The binder covers a largely helical surface of the DUF309 domain-containing protein from Nitratifractor, where nonpolar side chains lie among lysines, arginines and histidines.

Target sequence: MPRENEDLDGALRAFCHCLSRGEFFEAHEVLEEAWHPLRRRNDPLASPVKGLINAAIAFEHLRRKRPKSRRVAAMAMEGYLKRIRREKRLDAAYELVESLRRSWEI

Starting design, an 82-residue minibinder: MTLEELLEAGNEDLINDLVQIALDAQGDDDSAVFRAVKRIAKKHGVDEDDLEDYALMVFMKGEESVKGEESAREVVLEVIND

This is the structural model for those sequences.
């Protein structure tokens, strides 16, 4: 079901809220819901939104501190980095992800 | 048996489940991976979190490398042996 702001803008706000609270698995879930329609219509934002989802997965695995966590997180972070695109709608999410990258040293 | 013991033994059924995750990477749907992990972990009686680590690595590496079943199997074996 669409959200108030074409799903994506609302999902991006929810994503940032989850990231700010350290709820990284939930962050990926809320943004993935908005990603599916973007992908289906070949929206140019599908790729960078997928990158943001991957960043959340990276932070979740760092939070878990399991033997393979750094390896999983590194692969997910590469998925984020290769999909970065200059988009004003994504600025707040990018800023928060980059702040978290500094905090988690990844 | 644990996940690591099954992988060290070369359990073909489990390896083939991971190969399917690598093949499905073209769809790049992370939710499908998490659902598959739940099903596969139950099927083999292994820890879901341990399996998720391998499944995500296979999926992410598969996004870049997989062109068919042979390359999917190569991805799985690289992940398992690293």
């Amino acid at each position: 079901m669409p959200r108030e702001n074409e799903d994506l803008d609302g999902a991006l706000r929810a994503f940032c809220h989850c990231l700010s609270r350290g709820e990284f698995f939930e962050a990926h879930e809320v943004l993935e819901e908005a990603w599916h329609p973007l992908r289906r219509r070949n929206d140019p934002l599908a790729s960078p939104v997928k990158g943001l989802i991957n960043a959340a997965i990276a932070f979740e695995h760092l939070r878990r501190k399991r033997p393979k966590s750094r390896r999983v997180a590194a692969m997910a972070m590469e998925g984020y980095l290769k999909r970065i695109r200059r988009e004003k709608r994504l600025d707040a999410a990018y800023e928060l992800v980059e702040s978290l990258r500094r905090s988690w040293e990844i | 048996m644990t996940l690591e013991e099954l992988l060290e033994a070369g359990n073909e059924d489990l390896i083939n489940d991971l190969v399917q995750i690598a093949l499905d990477a073209q769809g790049d749907d992370d939710s499908a991976v998490f659902r598959a992990v739940k099903r596969i972990a139950k099927k083999h009686g292994v820890d879901e979190d341990d399996l998720e680590d391998y499944a995500l690595m296979v999926f992410m590496k598969g996004e870049e490398s997989v062109k068919g079943e042979e390359s999917a199997r190569e991805v799985v074996l690289e992940v398992i042996n690293d």

Every structure here is predicted, and every effect is computed from such predictions rather than measured. Each variant alters the incumbent, the best binder so far, and its changes are dropped unless it takes that place.

## Variant 1

Q: What do D29M, E52D, M57V and D82N do?

A: Predicted affinity decreases sharply, and no reliable pose emerges. Shorter side chains in binder helix 4 may fall short of target R64 and M75, while D82N removes the charge paired with target R71.

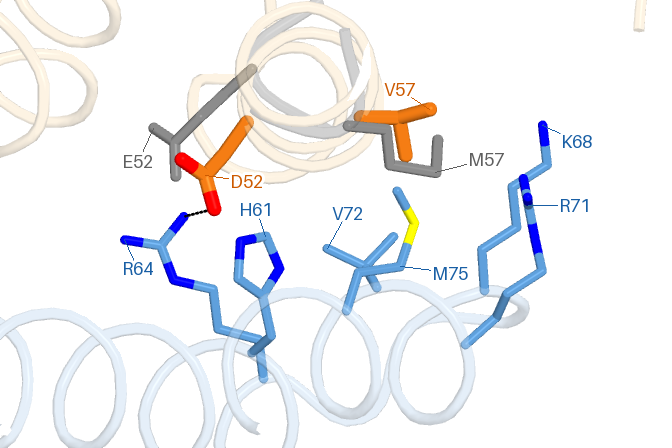
M57V and E52D near target H61, R64 and M75, with old side chains gray, new ones orange and target residues blue. Throughout, dashed lines are the polar contacts of just the one model drawn; a bond that most other predictions lack is treated as absent in the text.

## Variant 2

Q: How does helix 4 take D53W and L56S?

A: The modelled interface deteriorates badly, leaving the binder's placement uncertain. Tryptophan cannot keep aspartate's salt bridge to target R66, and serine probably sacrifices leucine's packing against target H61 and V72.

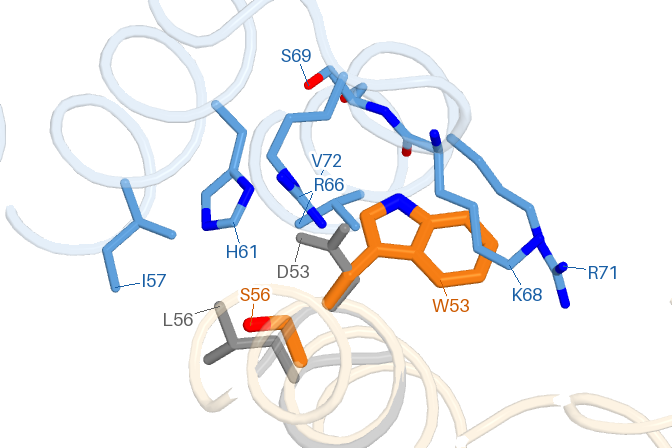
D53W and L56S laid onto the incumbent's pose, near target H61, R66 and V72.

## Variant 3

Q: What if D28L, E52Q and D53N neutralize three acids?

A: Predicted affinity decreases greatly. The new amides still touch target H61, but the salt bridges to target R64 and R66 vanish, suggesting that hydrogen bonds substitute poorly for charge here.

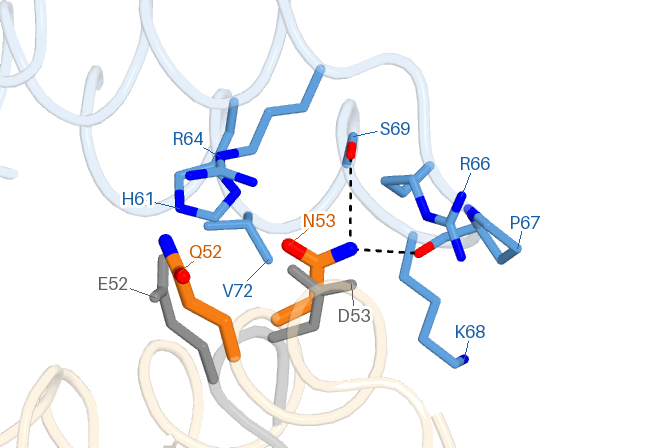
D53N and E52Q beside target H61, R64, R66 and S69.

## Variant 4

Q: What follows from D30E, M57R and E64W?

A: The modelled interface deteriorates severely, with no dependable pose. Binder R57 may be repelled by target R71, which methionine lay against, and binder W64 cannot form a salt bridge with target K82.

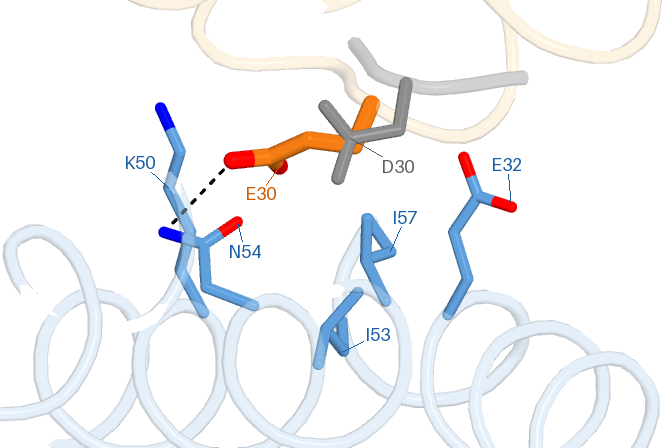
D30E near target E32, K50 and I57.

## Variant 5

Q: How do D28A, E52V and E64Q fare?

A: Predicted affinity decreases steeply. Binder V52 and Q64 only graze target R64 and K82, formerly salt-bridge partners, and binder D53 loses its bridge to target R66. Lost charge pairing is a likely cause.

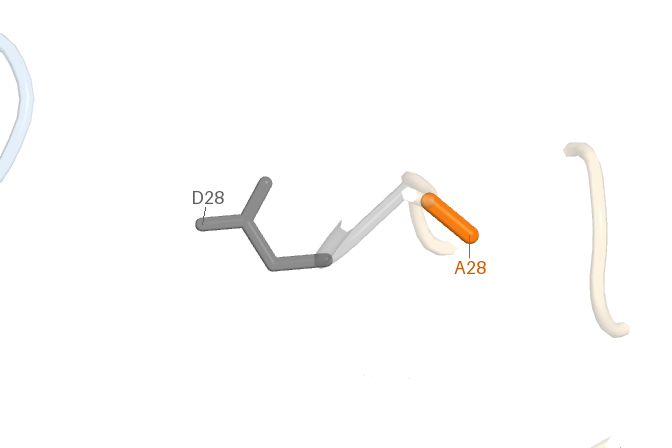
D28A, with the old binder laid onto the new pose and no target residue near enough to draw.

## Variant 6

Q: What comes of E4D, D47F, D49W and D50S?

A: The modelled interface deteriorates greatly, and the new contacts are uncertain. Three acids near target R66 disappear, including its salt-bridge partner, binder D50, plausibly weakening the attraction to that loop.

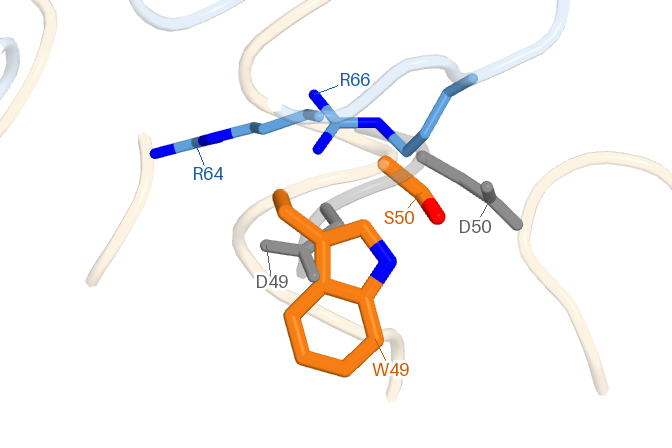
D49W and D50S beside target R64 and R66.

## Variant 7

Q: What is the effect of S31T, F34Q, E64V and V79A?

A: Predicted affinity decreases markedly, with no trustworthy pose. Possible causes include losing the helix 3 ring that rests on target F25 and H28, and the acid paired with target K82.

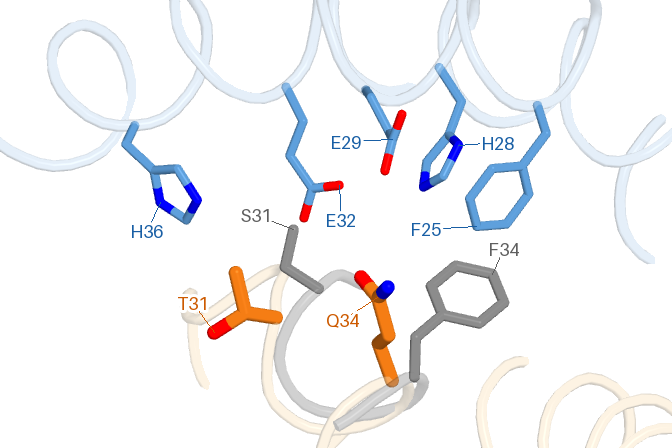
F34Q and S31T laid onto the incumbent's pose, near target F25, H28 and E32.

## Variant 8

Q: And D28N, M57Q, F59M and E64A?

A: The modelled interface deteriorates sharply, and the pose is unresolved. Glutamine may suit target V72 and M75 less well than methionine, and alanine offers target K82 no charge.

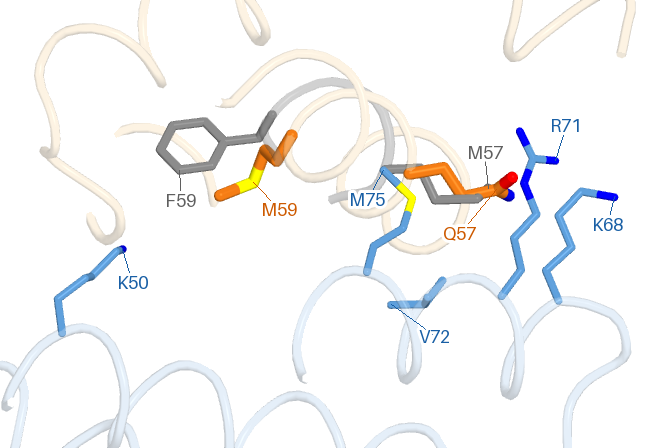
M57Q and F59M laid onto the incumbent's pose, near target K50, V72 and M75.

## Variant 9

Q: What happens with D29G and D53E?

A: Predicted affinity increases greatly, making this the incumbent. Glycine in the binder loop removes an acid close to target E32, probably easing repulsion. Binder E53 gives up a hydrogen bond to target H61 but keeps the bridge to target R66 and now lies against it. Either change could drive the gain.

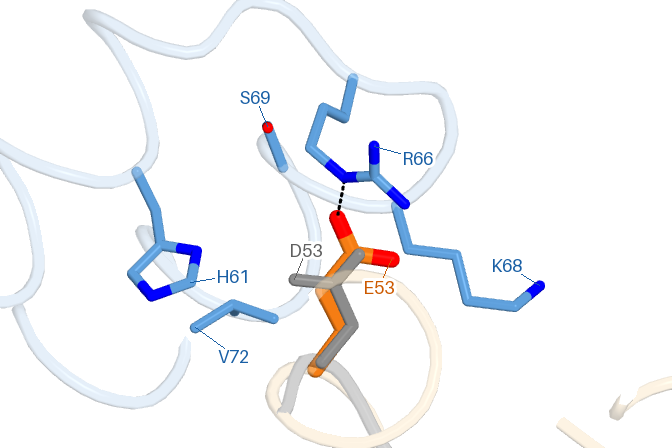
D53E among target H61, R66, K68 and V72.

## Variant 10

Q: Where do S31D, D47E, E53M and E63D lead?

A: The modelled interface deteriorates heavily, without a settled pose. Binder D31 would put an acid beside target E32, where serine forms hydrogen bonds, and binder M53 has no charge for target R66.

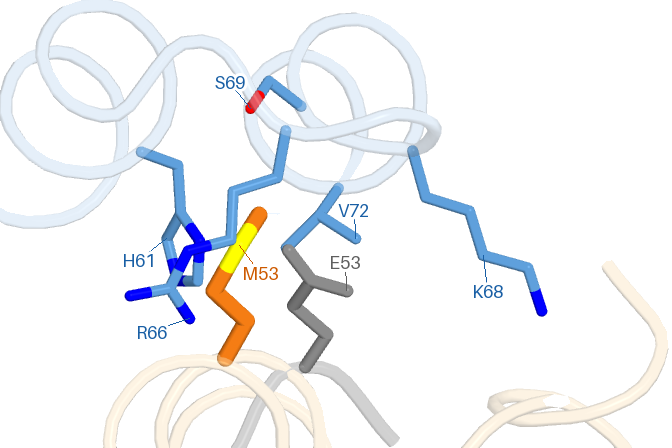
E53M near target R66, K68 and V72.

## Variant 11

Q: What about E53I, L56G, M60I and D82Y?

A: A large decrease in predicted affinity follows, and the binder cannot be placed reliably. The acids facing target R66 and R71 are gone, and glycine may both loosen helix 4 and leave a gap beside target H61.

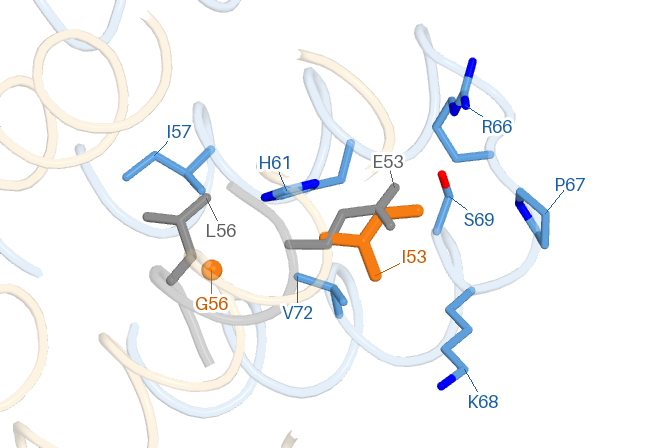
E53I and L56G near target H61, R66 and V72.

## Variant 12

Q: How does the design respond to D30P, F34Y and E64D?

A: The modelled interface improves, and all three changes carry forward. Early in helix 3, proline trades a bridge to target K50 for packing against target H28 and I53, and removes another acid near target E32. Binder Y34 adds contact with target I57, while binder D64 pairs with target R83 as well as K82.

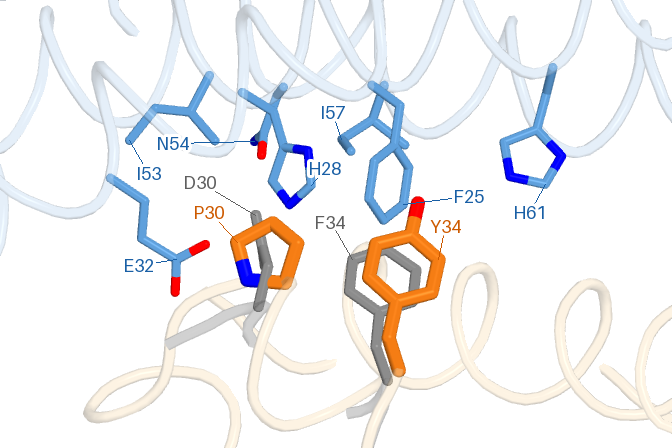
D30P and F34Y near target F25, H28, I53 and I57.

## Variant 13

Q: What do Y34M, D50I and E53Y bring?

A: Predicted affinity decreases sharply. Binder M34 keeps only target F25 among the ring's partners. Binder positions 50 and 53 lose their bridges to target R66, and a new one from binder D49 apparently cannot compensate.

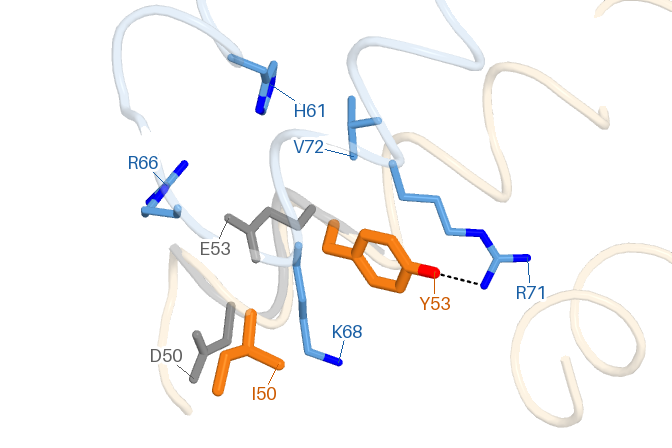
E53Y and D50I near target R66, K68 and R71.

## Variant 14

Q: What results from G27E, P30N, D49K and E52A?

A: Predicted affinity is about unchanged, so the incumbent stays. Binder positions 52 and 53 lose bridges to target R64 and R66, but binder E27 and D47 gain bridges to target R39 and R66, perhaps balancing the loss. Binder N30 still touches target I57.

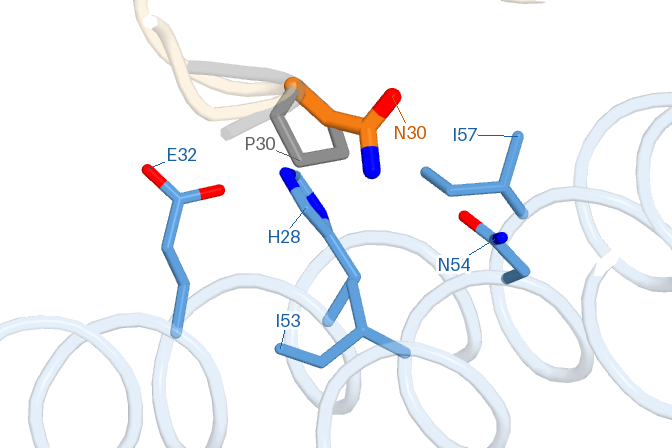
P30N near target E32, I53 and I57.

## Variant 15

Q: How do D13S, D49E, M60F and D82G perform?

A: The modelled interface improves, giving a new incumbent. The longer binder E49 reaches target R66 for a salt bridge. Binder F60 retains methionine's partners, target N54, I57, M75 and A76, and may fill that space better. Binder G82 gives up the bridge to target R71, and binder S13 makes no consistent contact.

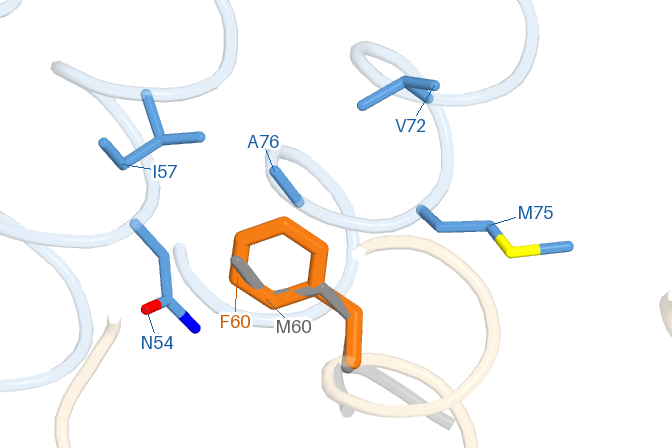
M60F among target N54, I57, M75 and A76.

## Variant 16

Q: What happens after E4D, Y34F, L56Y and F60W?

A: The modelled interface deteriorates greatly. Binder D4 loses the bridge to target K68, and binder F34 touches only target F25, without the hydroxyl that bonded to target H61. Binder W60 gains contacts, but the added bulk at binder positions 56 and 60 may displace neighbours.

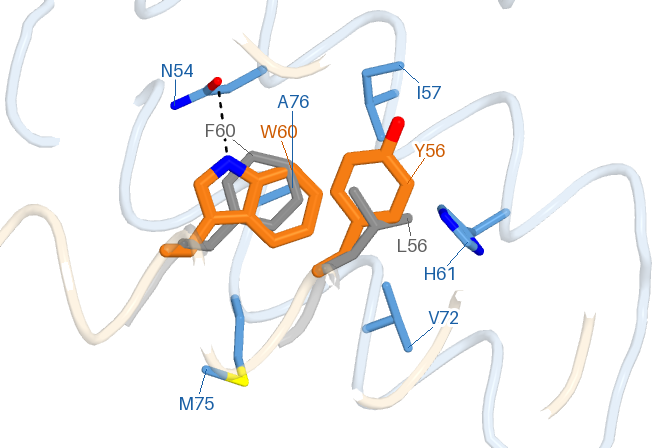
F60W and L56Y near target N54, I57, H61 and V72.

## Variant 17

Q: What do P30N, S31M, Y34F and M57Q do together?

A: Predicted affinity decreases steeply. Much of the packing survives, but binder position 31 loses side-chain hydrogen bonds to target H28 and E32, and position 34 loses its bond to target H61. The missing hydroxyls are plausible causes, though neither is tested alone.

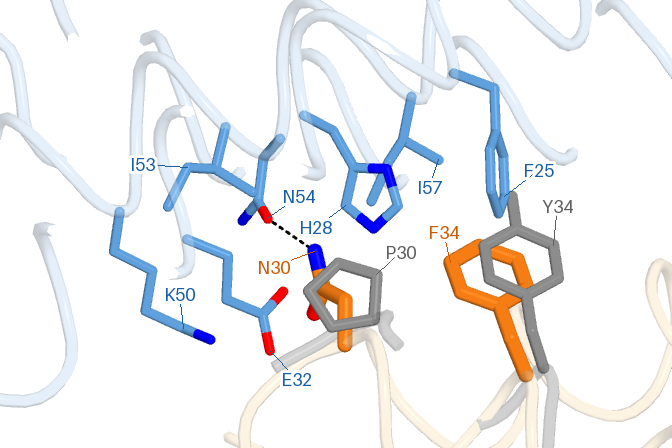
P30N and Y34F near target F25, H28, N54 and I57.

## What the target wants

The best design is variant 15, with far higher predicted affinity than the start. It carries D13S, D29G, D30P, F34Y, D49E, D53E, M60F, E64D and D82G.

Final sequence: MTLEELLEAGNESLINDLVQIALDAQGDGPSAVYRAVKRIAKKHGVDEEDLEEYALMVFFKGEDSVKGEESAREVVLEVING

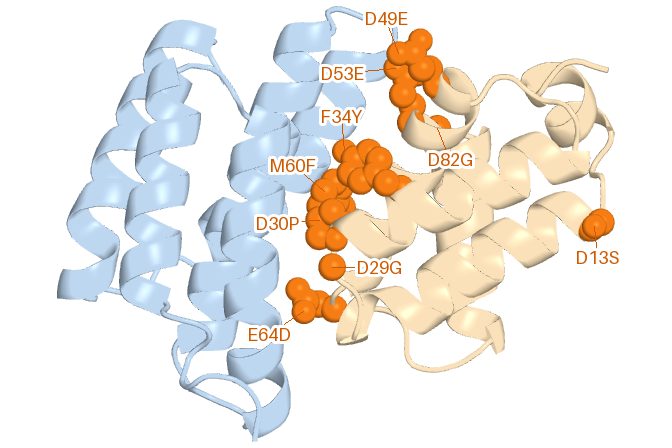
The final complex, with the target pale blue, the binder pale orange and side chains that differ from the start as orange spheres.

Because the changes come in groups, the preferences at each position are inferences. The predictions favor acids facing the target's basic residues: binder positions 49, 50 and 53 around target R66, and binder 63 and 64 toward target K50, K82 and R83. The bridges from binder 52 and 82 appear dispensable when other changes compensate.

For packing, they favor binder L56, M57 and F60 against the patch formed by target I57, V72, M75 and A76. In binder helix 3, they favor S31 for hydrogen bonds and Y34 for both its ring and its hydroxyl. Proline suits binder position 30, though asparagine is tolerated in one combination.

The predictions argue against acids at binder positions 29 to 31, near target E32, and against stripping charge from binder position 53. They also disfavor combinations that put a tiny or bulky residue at binder position 56, or a polar one at 57.